# Side-chain substitutions in a nanobody against a four-helix bundle

The target was a four-helix bundle protein from Lactobacillales, possibly a single domain of it, and the binder was a 125-residue nanobody. Nothing was measured experimentally: all structures and binding effects are computational predictions.

Target sequence: MPIYPSKRNWLGSYRSAFNDFKPRLANIRLRIDDLAHQVNINKENPSYRCEPLREILGNHKMTLTKSLNYFEALSRNATEEVKITEEYRECLEFIRGIQLYLERVGLLSRIVNQMIESK

Starting nanobody: EVQLVESGGRLVRTGGSLRLSCAASGYIFSLYFMGWFRQAPGKEREVVAAISGGGRFTWYADSVKGRFTISRDNAKNTVYLQMNSLKPEDTAVYYCARLPFWFFAGISASEVKYWGQGTQVTVSS

Here is the predicted structure of the unmutated complex.
Amino acid sequence: MPIYPSKRNWLGSYRSAFNDFKPRLANIRLRIDDLAHQVNINKENPSYRCEPLREILGNHKMTLTKSLNYFEALSRNATEEVKITEEYRECLEFIRGIQLYLERVGLLSRIVNQMIESK
Amino acid sequence: EVQLVESGGRLVRTGGSLRLSCAASGYIFSLYFMGWFRQAPGKEREVVAAISGGGRFTWYADSVKGRFTISRDNAKNTVYLQMNSLKPEDTAVYYCARLPFWFFAGISASEVKYWGQGTQVTVSS
Repeated sequence: MPIYPSKRNWLGSYRSAFNDFKPRLANIRLRIDDLAHQVNINKENPSYRCEPLREILGNHKMTLTKSLNYFEALSRNATEEVKITEEYRECLEFIRGIQLYLERVGLLSRIVNQMIESK
Repeated sequence: EVQLVESGGRLVRTGGSLRLSCAASGYIFSLYFMGWFRQAPGKEREVVAAISGGGRFTWYADSVKGRFTISRDNAKNTVYLQMNSLKPEDTAVYYCARLPFWFFAGISASEVKYWGQGTQVTVSS
């Protein structure tokens, strides 16, 4: 049975997690965007080494998934008192952002695998 | 070179329906958000709808929510805009766009580098 933290404890957990994850996720977003661009411009380049990208994308997926699981659990454990806060709205937006980048990592990984298999 | 070619714009009556298509080429289509914008005479180009590379995430301007649906077929490199319950206010040139790699910011025409030539939609009384 889930135990709902007090508003004070929920906000403390949220702020701690947000401050820890936000700069890491921002960095991951930039790396994913750059990789997507490089794959796109090198689609027809037979010398482009895409094999290392498989592991890099897997590591990004793992970090995004761990972050998503944490913030989704936090969102589910919010009382009605918490749900009216700006922090709760920010949490939901953060979750949606992580989900979006998980879609991008998945699409990029599929393309990288196809490029590897076509060699 | 990125090419976006819209089609399907025409004259329709108020309350009618219309589907726009945009054929894309010159890039890996599934990696990019796509969007539809529109520009009425004397007005700025405004975002109507956007869709993520995989199609899972969509966004709509408030003026079209519930009436317009954006979709994509990544096998055909095509993005669509289904427009229902059309109003005279929907009269505009509609543009297909390839969007930049971001998702939390509002989508502004000034941030778009890749446009189609546009297709005219006219909604009569």

Numbering runs sequentially along each chain rather than by an antibody scheme. Residues belong to the nanobody unless marked as the target's.

The starting design lay across a mostly helical surface. In CDR1, I28 and L31 covered a nonpolar patch including target V39, L108 and I111, while Y32 hydrogen-bonded to target N40 and F33 met target L100. In CDR2, S52 and the backbone of G54 and R56 hydrogen-bonded to target E103, with F57 alongside. In CDR3, F101 sat among target D33, A36, H37 and R104, and F103 and F104 rested against target R29.

Each mutant was compared with the parent sequence, meaning the best design up to that point.

## 1. S30->W/F33->M

The predicted binding outcome for S30->W/F33->M, relative to the parent sequence, was a loss. S30 had only grazed target L107 and I111, whereas tryptophan lay against both. Methionine kept the contact that F33 had made with target L100, but L31 lost target I111.

The bulky indole may have displaced its neighbour, or flexible methionine may have been a poor replacement for a rigid ring. Neither substitution was kept.

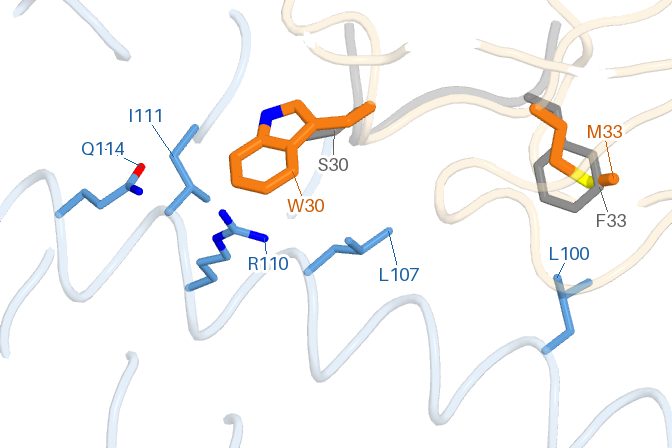
S30->W/F33->M near target L100, L107 and I111, with old side chains in gray, new ones in orange and target residues in blue. Dashes in these pictures mark polar contacts in a single prediction; a bond that most other predictions lack is treated as absent in the text.

## 2. Y32->L

Y32->L was modeled next, and it appeared to enhance binding. Tyrosine had rested on target N40 and hydrogen-bonded to it, while leucine made no lasting contact.

Other contacts shifted: Y27 reached target N40, F33 reached target R104 and W102 reached target L100. Meanwhile I28 lost its packing against target V39 and N40, and F101 left target R104. The benefit may therefore have come from the loops resettling. This mutant became the parent sequence.

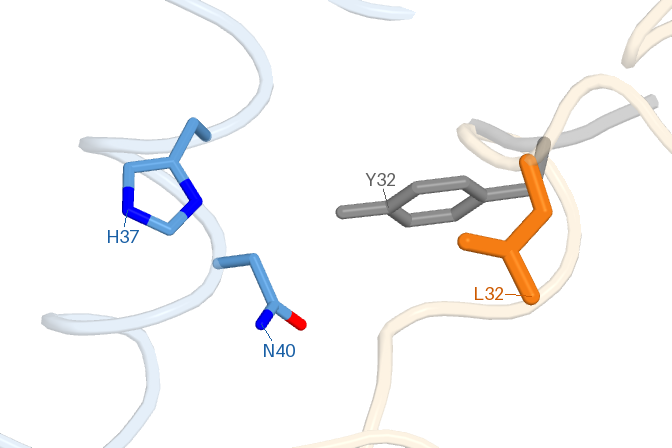
Y32->L beside target H37 and N40.

## 3. L32->Y/R56->K/W102->G

L32->Y/R56->K/W102->G was predicted to stabilize the complex. Y32 recovered its hydrogen bond to target N40, and K56 kept the backbone bond to target E103. Glycine gave up the tryptophan's packing against target L100 and only skimmed target D33, Y101 and R104.

I28 regained target V39 and N40, and F101 met target D33, although Y27, L31 and F104 each lost an interaction. Removing a large side chain may have let CDR3 settle differently, but this mutant alone could not assign credit. All three substitutions were carried forward.

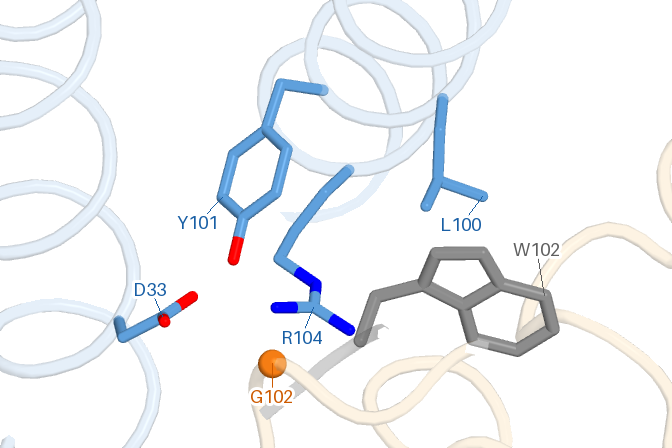
W102->G among target D33, L100, Y101 and R104.

## 4. K56->R

For K56->R, the computed binding outcome was a wash. Both residues hydrogen-bonded to target E103 through the backbone, which plausibly made the two long, positive side chains interchangeable. This also suggested that lysine had contributed little to the preceding gain. K56 stayed.

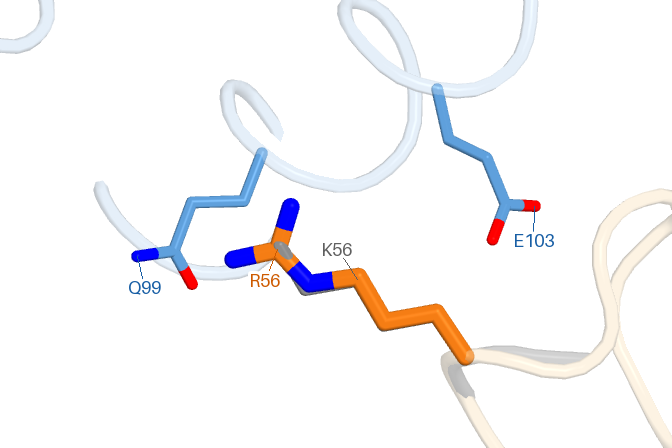
K56->R near target Q99 and E103.

## 5. F57->Y/G102->W

When F57->Y/G102->W was modeled, it appeared to impair binding. Tyrosine covered target R96, Q99, L100 and E103 just as phenylalanine had, and tryptophan replaced glycine's faint contacts with packing against target L100.

These contacts did not explain the loss, and they showed that added packing need not improve a design. The parent sequence was retained.

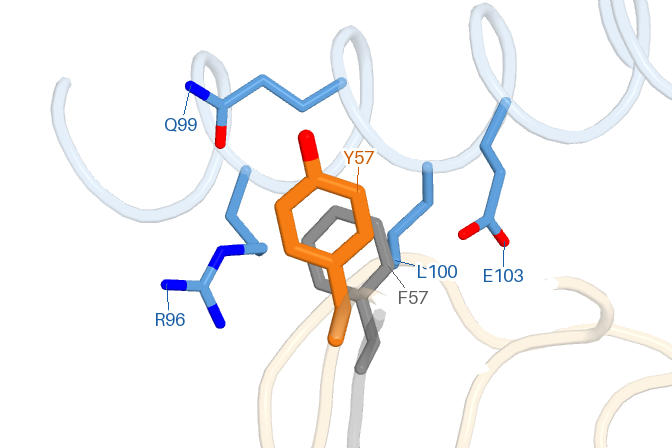
F57->Y against target R96, Q99, L100 and E103.

## 6. Y27->H/S52->N/F101->K

Y27->H/S52->N/F101->K was predicted to destabilize the complex severely. In the parent sequence, Y27 had brushed target N40, S52 had hydrogen-bonded to target E103, and F101 had nestled among target D33, A36, H37 and R104. The mutant could not be placed reliably, so its contacts were unknown.

Lysine may have brought an unfavorable charge near target R104, and asparagine may have been too long to replace serine's bond. No single cause could be singled out, and the mutant was discarded.

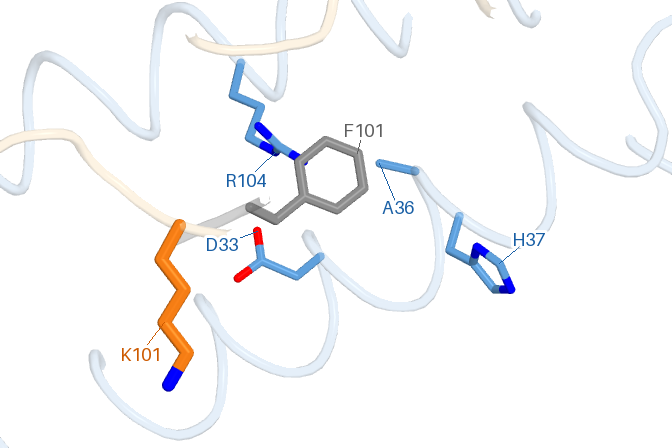
F101->K with target D33, A36, H37 and R104.

## 7. F33->W

Against the parent sequence, F33->W came out about even in predicted binding. Phenylalanine had contacted target L100 and R104, and tryptophan kept only the leucine. An aromatic ring on target L100 seemed sufficient, with no reward for extra size. F33 remained.

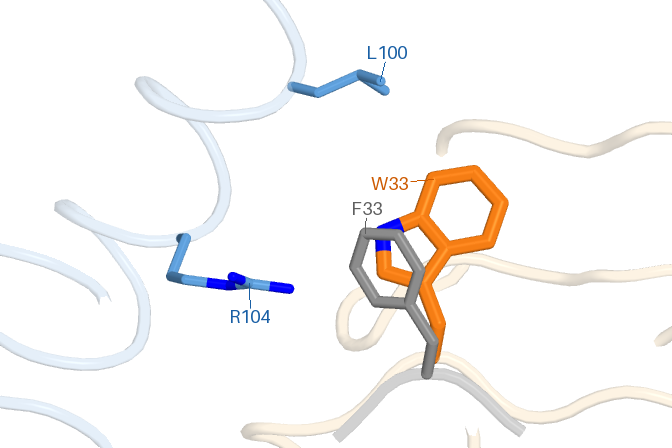
F33->W beside target L100 and R104.

## 8. Y32->G/G102->L

In the model, Y32->G/G102->L appeared to impair binding greatly. Glycine removed both the ring contact and the hydrogen bond with target N40, while L102 merely traded faint contacts for a light touch on target L100. L31 gained a backbone bond to target R104 but lost target A36, and F101 lost target A36 and H37.

Since leucine at position 32 had done well without bonding to target N40, lost bulk or a looser CDR1 was a likelier cause than the missing bond. L102 could also have contributed. Neither substitution was kept.

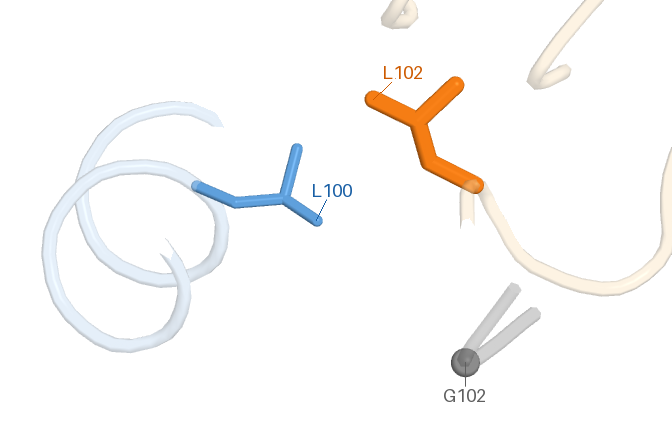
G102->L near target L100, with the old binder laid onto the new pose.

## 9. I28->M

I28->M destabilized the predicted complex. Methionine reached the same target residues as isoleucine (V39, N40, K43 and I111) and preserved the backbone bond to target N40, but L31 lost target A36.

Such similar contacts explained little, though the stiffer, β-branched isoleucine may have held the loop in better shape. I28 stayed.

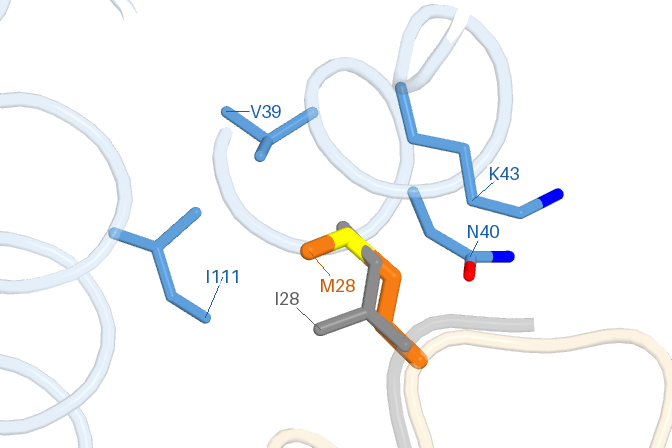
I28->M among target V39, N40, K43 and I111.

## 10. Y32->N/F104->P

The predicted binding outcome for Y32->N/F104->P was a large loss. Y32 had engaged target N40 and F104 had lain against target R29 and L100, yet neither replacement held any steady contact. F101 moved from target D33 and A36 to target L100 and Y101, and L31 also left target A36.

Two large rings were removed at once, and proline may additionally have bent CDR3. Their effects could not be separated, and the parent sequence stood.

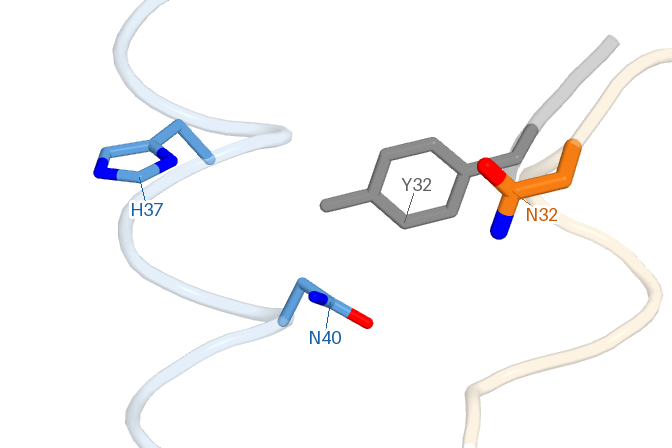
Y32->N beside target H37 and N40.

## 11. S30->I/G102->W

S30->I/G102->W appeared to enhance binding when modeled. Isoleucine turned serine's glancing contact with target I111 into nonpolar packing, and tryptophan settled against target L100 and Y101 where glycine had hardly reached the surface.

L31 gained a backbone bond to target R104, Y32 a hydrogen bond to target H37, and F33 a contact with target Y101. In exchange, I28 lost packing against target V39 and N40, and L31 lost target A36. G102->W had been part of a loss in mutant 5, which pointed toward I30 or the pairing as the source of the gain. Both substitutions entered the parent sequence.

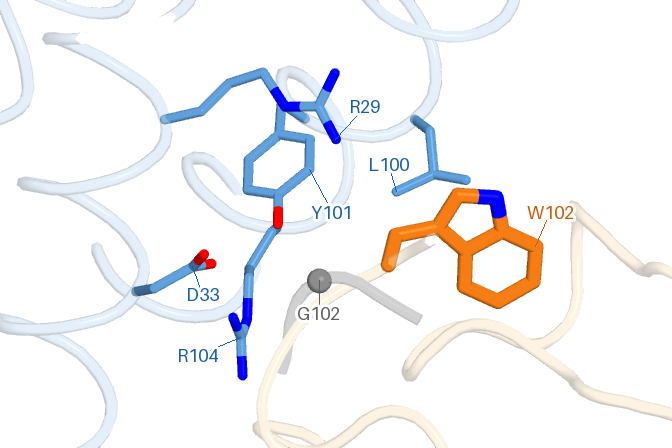
G102->W among target R29, D33, L100, Y101 and R104.

## 12. I28->L/R98->S

I28->L/R98->S was computed to destabilize the complex. Leucine kept target K43 and the backbone bond to target N40, and added packing against target V39 and N40, but it lost target I111. Serine dropped the marginal contact that R98 had made with target N40.

I30 and L31 gained target L107, and P100 gained a backbone bond to target R104, yet these did not compensate. The result fitted a preference for β-branching at position 28, although R98 may instead have supported the shape of CDR3. The pair was not kept.

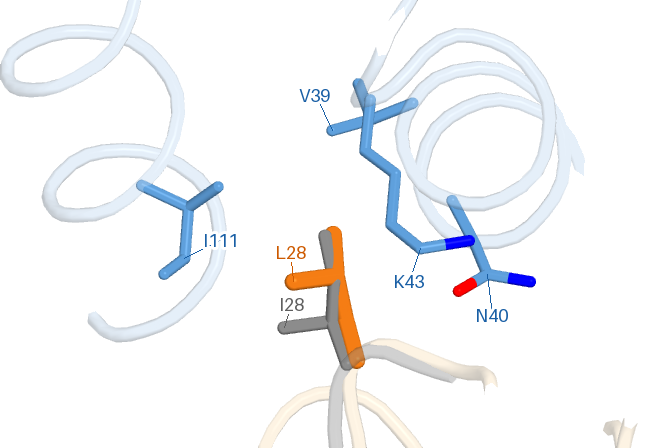
I28->L among target V39, N40, K43 and I111.

## 13. L31->G

Compared with the parent sequence, L31->G gave a large loss in predicted binding. Leucine had covered target L108 and I111 while its backbone bonded to target R104. With glycine, no dependable binding mode emerged.

This single substitution marked L31 as a probable hydrophobic anchor, though glycine's flexibility could have added to the damage. L31 was retained.

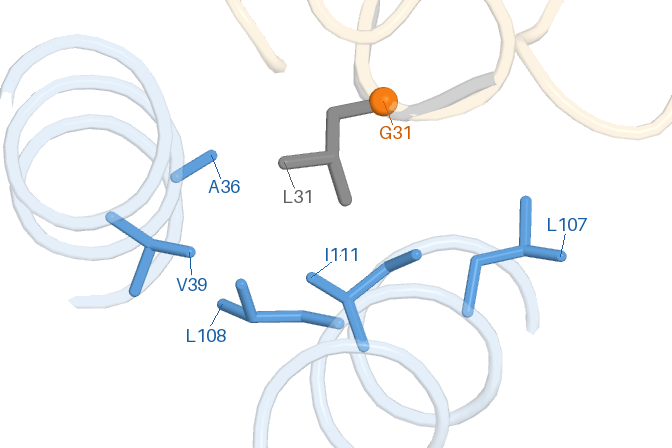
L31->G near target A36, V39, L107, L108 and I111, with the mutant laid onto the earlier design's pose.

## 14. F57->Y

Modeled on its own, F57->Y appeared to leave binding unaffected. Either ring lay across target R96, Q99, L100 and E103, although with tyrosine K56 no longer leaned on target E103.

The hydroxyl seemed tolerated on this partly polar surface. That hinted that G102->W had caused the loss in mutant 5, though the backgrounds differed. F57 stayed.

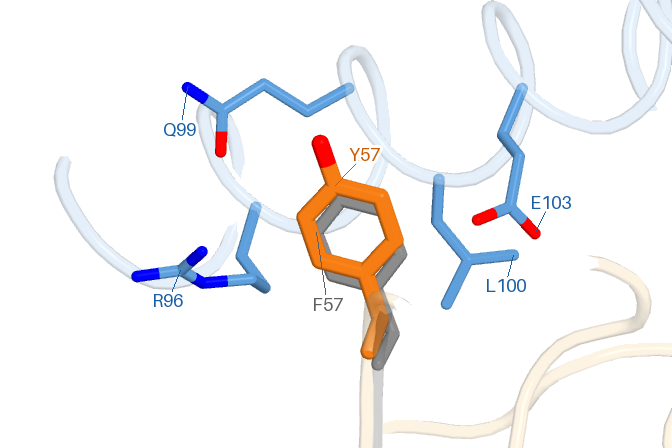
F57->Y against target R96, Q99, L100 and E103.

## 15. G54->S/W102->R

G54->S/W102->R strongly destabilized the predicted complex. G54 had bonded to target E103 through its backbone, while serine hydrogen-bonded to that residue and pressed against both it and target L107. K56, however, lost its bond and packing with target E103. Arginine gave up the tryptophan's hold on target L100 and Y101 and only brushed target R29 and Y101. F33 also lost target Y101, and contacts regained by I28 and F101 did not make up for this.

Serine may have distorted the CDR2 turn, or arginine may have been repelled by target R29 and R104. Neither substitution was kept.

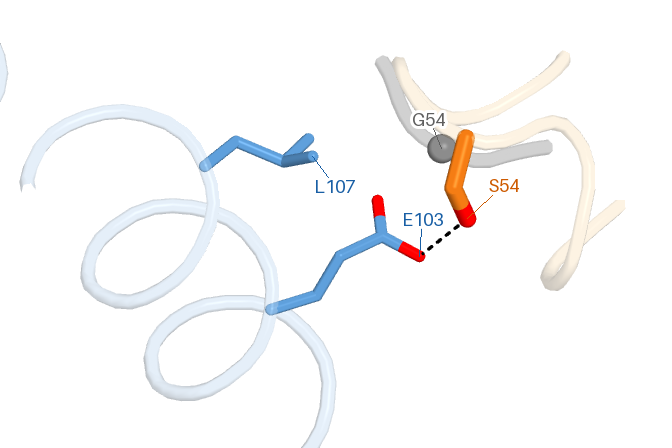
G54->S beside target E103 and L107.

## The resulting design

Mutant 11 was the best overall, with a confidently modeled interface and far better predicted binding than the start. Its net changes were only S30->I/R56->K, because positions 32 and 102 had returned to their original residues.

Final nanobody: EVQLVESGGRLVRTGGSLRLSCAASGYIFILYFMGWFRQAPGKEREVVAAISGGGKFTWYADSVKGRFTISRDNAKNTVYLQMNSLKPEDTAVYYCARLPFWFFAGISASEVKYWGQGTQVTVSS

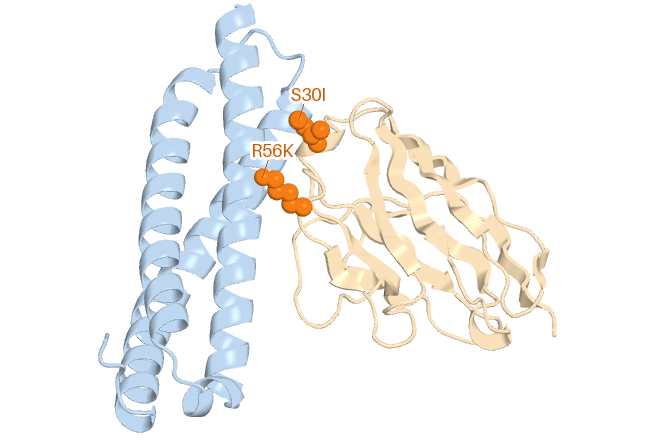
The whole final complex, with the target in pale blue, the binder in pale orange and the changed side chains, I30 and K56, as orange spheres.

## What this target wants from a binder

The predictions favored branched aliphatic side chains in CDR1 over the patch around target L108 and I111. Single substitutions supported I28 and especially L31, while the case for I30 was indirect. Position 32 accepted tyrosine or leucine, and position 33 accepted phenylalanine or tryptophan against target L100.

In CDR2, the favored designs surrounded target E103 with hydrogen bonds from S52 and the backbone of G53, G54 and K56. Lysine or arginine served at position 56, and phenylalanine or tyrosine at 57. In CDR3, the final interface placed W102 on target L100 and Y101 and F104 on target R29 and G97, although the choice between glycine and tryptophan at 102 seemed to depend on context.

The predictions argued directly against glycine at 31 and methionine at 28. On the weaker evidence of combined substitutions, they also disfavored small residues at 32, larger ones at 52 or 54, positive charge at 101 or 102, and proline at 104.